# Fitting a helical minibinder to a DUF1569 domain

A methionine sat amid a run of greasy loop residues on the target, a DUF1569 domain-containing protein from Bacteroidota. Beside it lay a helix and several acidic side chains, and a 92-residue minibinder faced this surface with two helices.

Target sequence: MIKTILDPKLRDETIQRVQQLKSNLIPIWGTMNAYQMLKHCRLFEAWIHGIGEWDYSSSRSTPLQAAEALANITSDDTPLMLFAPSSEILIVTDTEGDFETEKNTWIDYLKRYKSYSNPAFVHDFFGKMTKEQIGILAYKHTDHHLRQFGV

Starting binder: RRRRLRYRRLLEELELEFRRLLREYREKKKRLRRRFRDPDNSADGDGNDDDDDVPRDPLDRLFAIFIDGYIEFQKEYRELYRELKRERRRRR

Computed backbone of the complex, before any changes:
Amino acid sequence: MIKTILDPKLRDETIQRVQQLKSNLIPIWGTMNAYQMLKHCRLFEAWIHGIGEWDYSSSRSTPLQAAEALANITSDDTPLMLFAPSSEILIVTDTEGDFETEKNTWIDYLKRYKSYSNPAFVHDFFGKMTKEQIGILAYKHTDHHLRQFGV
Amino acid sequence: RRRRLRYRRLLEELELEFRRLLREYREKKKRLRRRFRDPDNSADGDGNDDDDDVPRDPLDRLFAIFIDGYIEFQKEYRELYRELKRERRRRR
């Protein structure tokens, strides 16, 4: 079985990993500090869930590129590459802010996967995705950033 | 044991190569955006409604090249990761 955030057991495990984050953690790779990583992940989940105002009309890949890249991500449990690109709409430039609020909001959004519905969602890189593919991507994205900070 | 160290090293080298690709893409995009602030143009659209072979403006063409490279790195990364996992099982 490919790991997915739609699995309540893996979702609860993931939430427990998020709860371990502290503002003074140093990344093992990449340039984001712990606050920036939290906000990036909260924005990623807001985007996936459709919380806030998002423009899903701007796909930056052809249908063939999107399908191939998506298949590569969703075909097995291979983790995301270190240094995987982030969508430009999710780049965080703030260097500090309310760490606990971002963490608690991210946890709330992860809990919302128990009843996920956003049929309008289109990933700007992978294109249109099934619910199952979204669950796989969200798990890998969250796992990637948690490993980035050693949790 | 030597093959496992090779696969781990190859994964690290592939990640560094991808980091270079991403940096090159970002620098080229930055240069193109400076030129297109002063907007003149592009103009060569011919009205195709299903045109997935030739990107219409230079930023879209640059992104298409980057995506082709990213897809190839994904494939190589998955193959090496699978080999690393197989070598870890053989240790048992």

All structures and binding effects here were computed, not measured, so however plausible they seem, they remain predictions. Every substitution was made in the binder, on the incumbent, meaning the best design up to that point.

## 1. Positions 15 and 18

With E to Y at position 15 and F to I at position 18, the modelled interaction got weaker. In the binder's first helix, tyrosine kept the hydrogen bond to the backbone of target L82 and added packing on that methionine, M81. Isoleucine still touched target M81 and F83 but no longer reached P85. Lost ring packing may have mattered, though neither substitution was isolated.

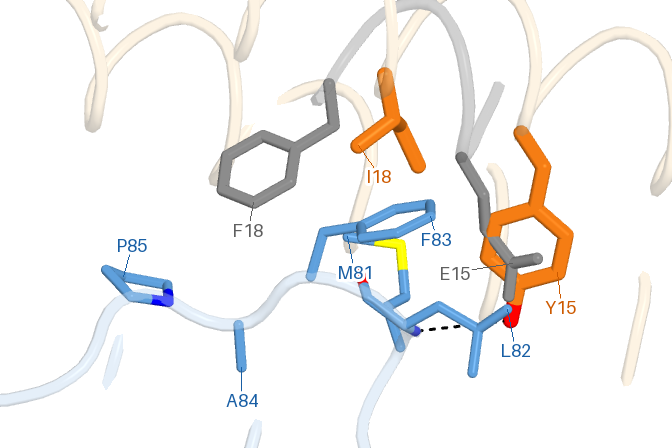
Binder E to Y at position 15 and F to I at position 18 near target M81, L82, F83 and P85, with old side chains gray, new ones orange and target residues blue. Dashes in these pictures mark polar contacts in a single prediction; a bond that most other predictions lack is treated as absent in the text.

## 2. Positions 15 and 63

E to M at position 15, together with F to M at position 63 in the second helix, was predicted to bind worse. M15 packed on target L82 without the hydrogen bond, while M63 kept target R60 but lost F125. Either loss could have been responsible.

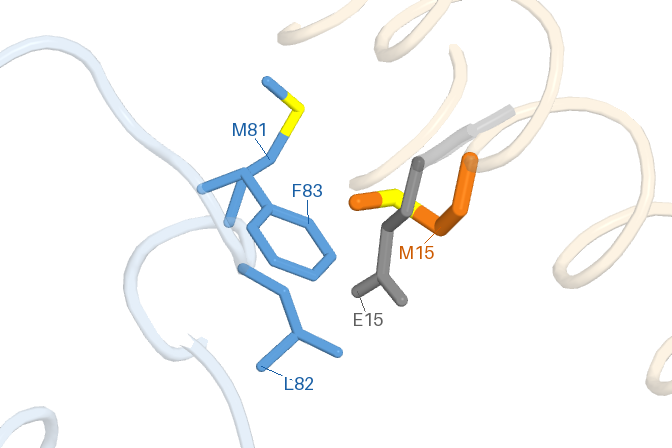
Binder E to M at position 15, beside target M81, L82 and F83.

## 3. Position 15

E to D at position 15 was predicted to be beneficial, and this variant became the incumbent. Aspartate preserved the hydrogen bond to the target's L82 backbone and packed on F83 as well as L82. The shorter side chain probably delivered the same carboxylate with less flexibility and a closer fit.

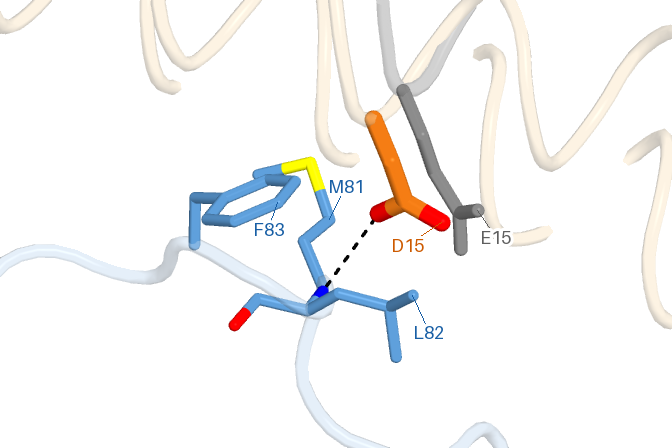
Binder E to D at position 15, with target M81, L82 and F83.

## 4. Positions 15 and 78

Combining D to N at position 15 with R to F at position 78 made binding far less likely, by the model. No reliable bound arrangement emerged. Binder R78 had hydrogen-bonded to target N72 and formed a salt bridge with D76, neither of which phenylalanine could do. That was a plausible cause, but position 15 had also lost its charge.

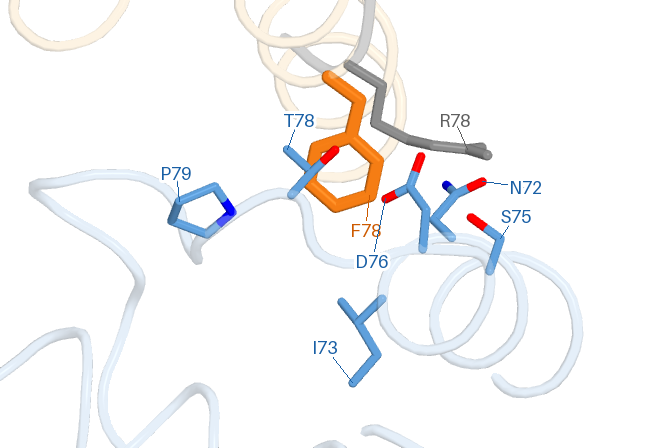
Binder R to F at position 78, near target N72, D76 and T78.

## 5. Position 77

Y to L at position 77 was predicted to be strongly deleterious, leaving the binder's placement uncertain. The tyrosine had rested on target T78 and M81. Leucine is hydrophobic too, so the ring's reach, flat face or hydroxyl presumably supplied something that greasiness alone could not.

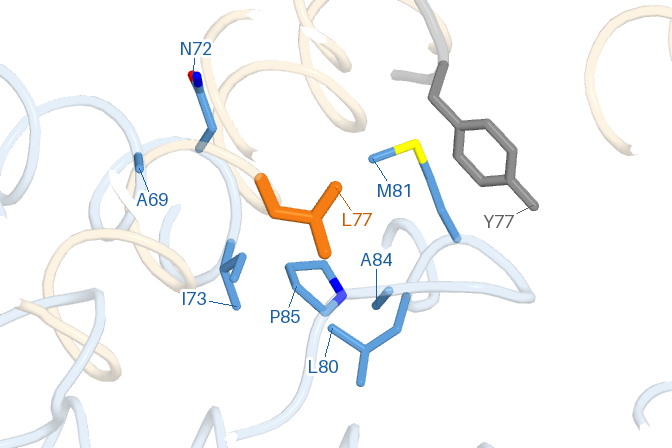
Binder Y to L at position 77, laid onto the earlier design's pose near target I73, L80 and M81.

## 6. Position 18

After F to W at position 18, the modelled interaction became much weaker. Phenylalanine had spanned target M81, F83, A84 and P85. Tryptophan shifted toward L82 and lost the last two, and binder L22 also came off P85. The larger ring apparently fitted this loop poorly.

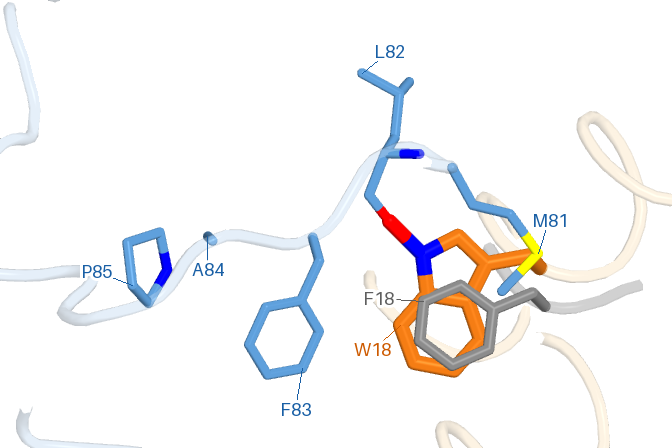
Binder F to W at position 18, against the target loop from M81 to P85.

## 7. Positions 67 and 86

The variant with I to F at position 67 and R to A at position 86 was predicted to bind better, and both substitutions were carried forward. In the previous incumbent, I67 had touched only target Q65. Phenylalanine added S61, A69, F125 and F126, linking the target's helix to an aromatic patch. Position 86 had no persistent contact either way, making the new ring the likelier, though unproven, explanation.

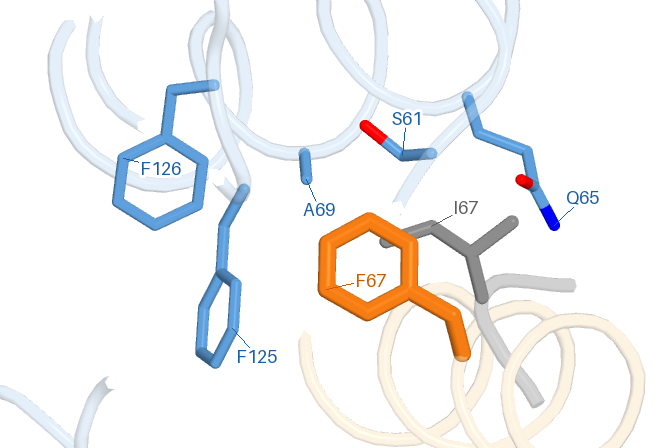
Binder I to F at position 67, among target S61, Q65, A69, F125 and F126.

## 8. Positions 19 and 60

R to K at position 19 plus D to S at position 60 was predicted to be neutral, so the incumbent stayed. Lysine lay against target F83 as arginine had, consistent with both offering a long, positively tipped chain to the ring. Binder position 60 had no lasting target contact before or after.

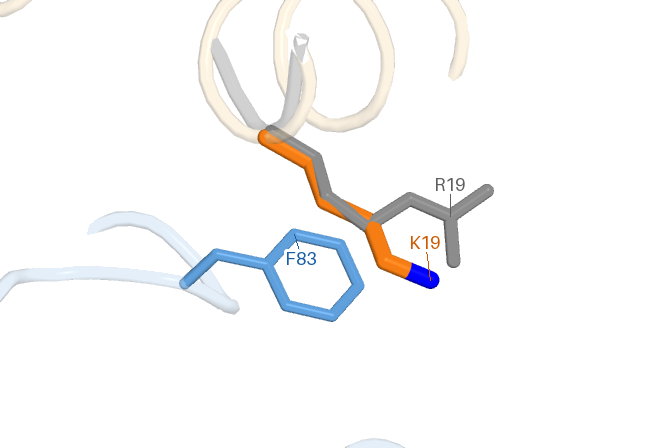
Binder R to K at position 19, beside target F83.

## 9. Position 66

F to L at position 66 gave a variant predicted to bind far worse, without a trustworthy model of the complex. Binder F66 had packed on target P85. Aromatic faces pair well with proline rings, and leucine may have lost that fit or disturbed the binder's own packing.

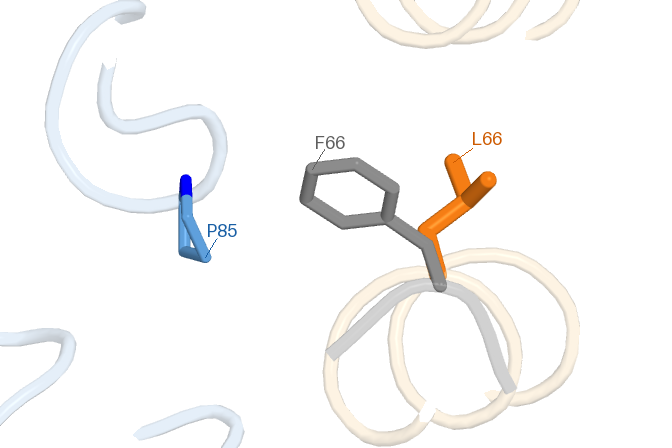
Binder F to L at position 66, next to target P85.

## 10. Positions 29 and 81

K to H at position 29 and Y to W at position 81 together were predicted to be severely deleterious. The model could not place the binder with confidence. Binder K29 had formed a salt bridge with target E88, which a shorter, mostly uncharged histidine would struggle to keep. Binder Y81 had lain along target D77, T78 and P79, where tryptophan might have been too bulky. The two effects could not be separated.

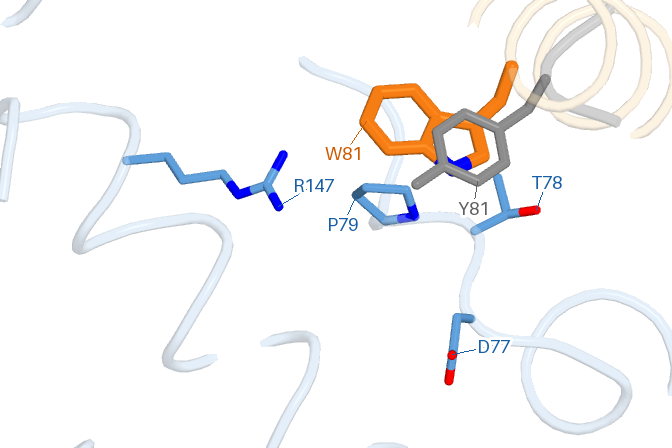
Binder Y to W at position 81, near target D77, T78 and P79.

## 11. Positions 25 and 74

With Y to D at position 25 and Q to R at position 74, the binder was much less likely to bind, by the model, and its docking was uncertain. Binder Y25 had hydrogen-bonded to target R60, and Q74 to target N72 and the A69 backbone. Aspartate may have been too short, or arginine too large and charged for its niche.

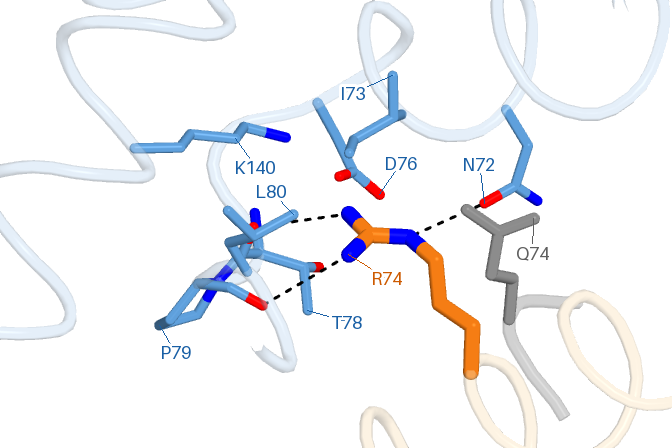
Binder Q to R at position 74, near target N72, I73 and D76.

## 12. Position 64

A to H at position 64 left the modelled interaction essentially unchanged and was not kept. The backbone hydrogen bond to target Q65 survived, and histidine added one to the R60 backbone while packing on S61, T62 and Q65. Binder Y81 lost touch with target D77. The extra contacts brought no net predicted gain.

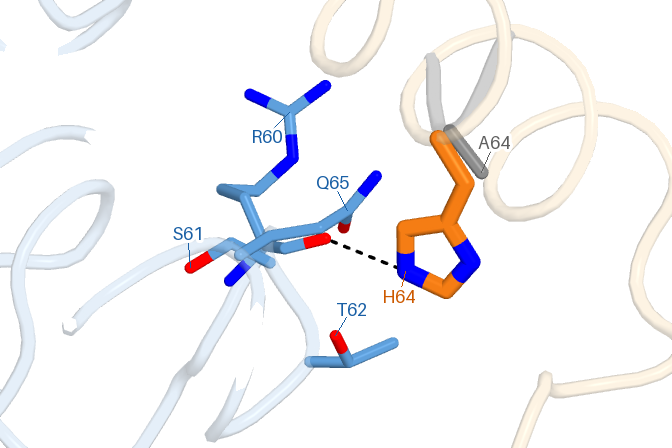
Binder A to H at position 64, with target R60, S61, T62 and Q65.

## 13. Positions 4 and 64

Pairing R to I at position 4 with A to H at position 64 also proved neutral in the prediction. Histidine repeated its contacts, and position 4, in a binder loop, never settled against the target. The incumbent remained.

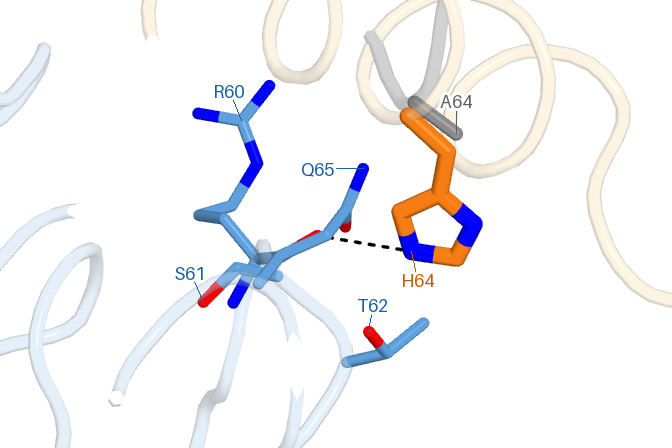
Binder A to H at position 64 in this variant, beside target R60, S61, T62 and Q65.

## 14. Positions 15 and 18

D to Y at position 15 with F to V at position 18 was predicted to bind worse. Tyrosine retained the hydrogen bond to target L82 and gained M81, but valine reached only M81, giving up F83 and P85. Every replacement of binder F18 had lost P85, suggesting that phenylalanine's shape mattered, although tyrosine could have shared the blame here.

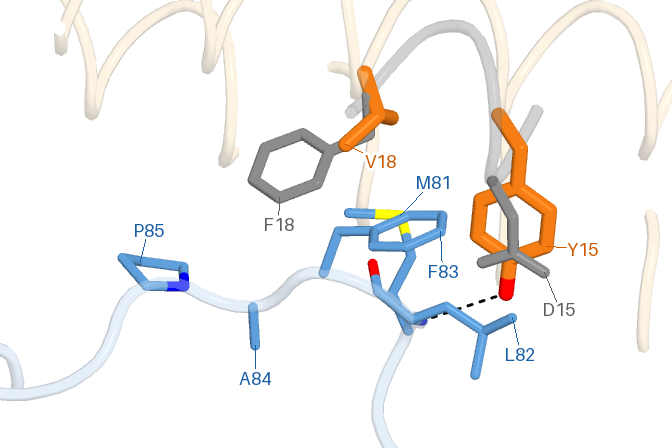
Binder D to Y at position 15 and F to V at position 18, along target M81 to P85.

## 15. Position 63

The modelled interaction weakened with F to K at position 63. Phenylalanine had packed on target R60 and F125, whereas lysine held neither, perhaps partly through repulsion from the arginine. Binder Y25 also lost target R60, and F67 lost S61 and Q65. As with methionine earlier, removing the ring broke this position's contact with F125.

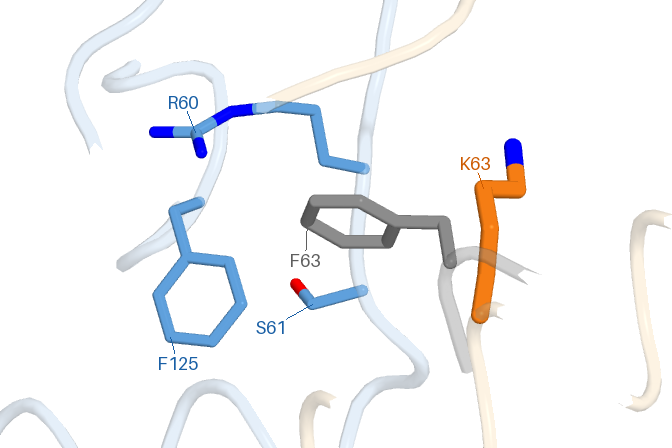
Binder F to K at position 63, near target R60, S61 and F125.

## 16. Positions 19 and 74

R to K at position 19 alongside Q to M at position 74 was predicted to bind about as well as the incumbent, which stayed. Lysine again packed on target F83. Methionine gave up glutamine's hydrogen bonds and packed on target A69 and I73, so those bonds seemed replaceable by a similarly sized nonpolar chain.

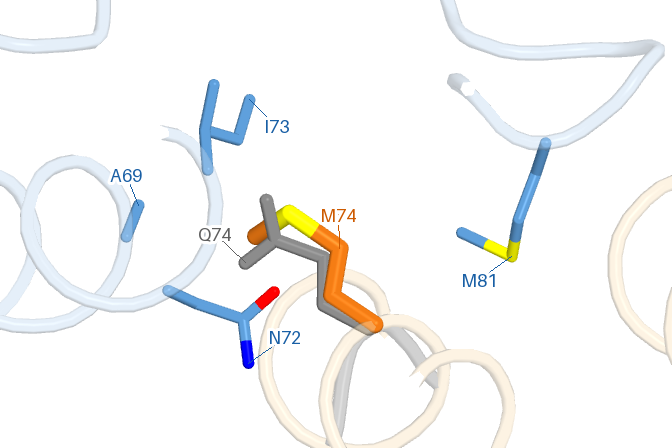
Binder Q to M at position 74, among target A69, N72, I73 and M81.

## 17. Positions 19 and 71

R to E at position 19 and I to F at position 71 produced a much weaker modelled interaction. Glutamate still touched target F83, but with the opposite charge. F71 kept target E68 and A69 and lost Q65, while binder A64 lost its hydrogen bond to Q65 and F67 slipped off target F126. The bulkier ring may have displaced the helix, though the charge reversal could also have contributed.

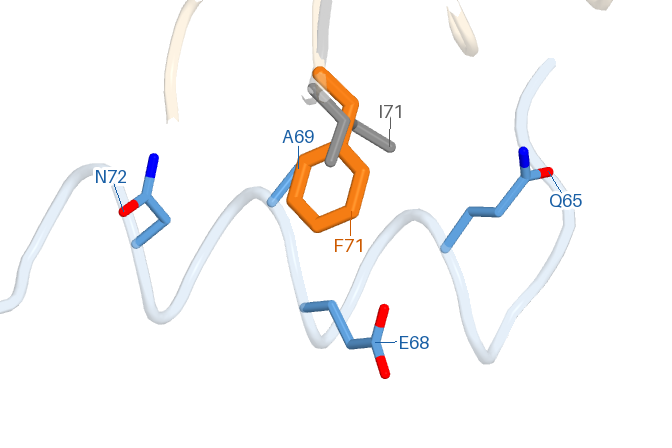
Binder I to F at position 71, against target Q65, E68, A69 and N72.

## What the predictions favored

The best design was variant 7, carrying E to D at position 15, I to F at position 67 and R to A at position 86. It had a confidently modelled interface and was predicted to bind far better than the start.

Final binder: RRRRLRYRRLLEELDLEFRRLLREYREKKKRLRRRFRDPDNSADGDGNDDDDDVPRDPLDRLFAIFFDGYIEFQKEYRELYRELKAERRRRR

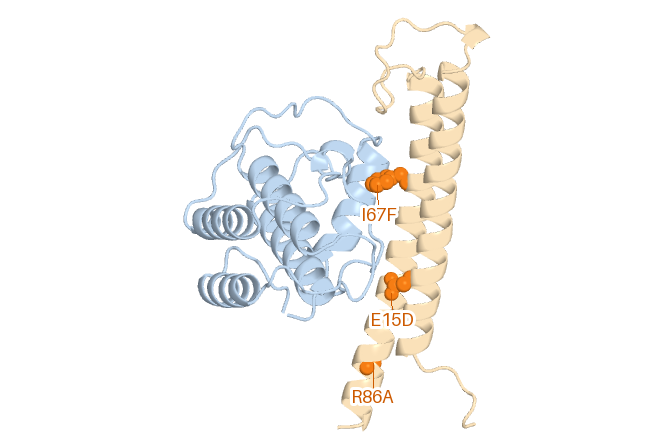
The final complex, with the target pale blue, the binder pale orange and side chains differing from the start as orange spheres.

The predictions favored aromatic rings of the right size. Binder F18, F66 and Y77 covered the target stretch from T78 to P85, and each suffered badly from a single swap. Binder F63 and F67 engaged the patch around target F125. At position 15, aspartate was the favored partner for the target's L82 backbone.

Evidence from paired substitutions more tentatively supported keeping binder K29 and R78 opposite target E88 and D76, along with Y25, I71, Y81 and a positive residue at 19. Positions 4, 60 and 64 tolerated the changes tried, and 74 accepted methionine. The substitutions to avoid, by the model, were leucine at 66 or 77, tryptophan and probably small branched residues at 18, and lysine at 63.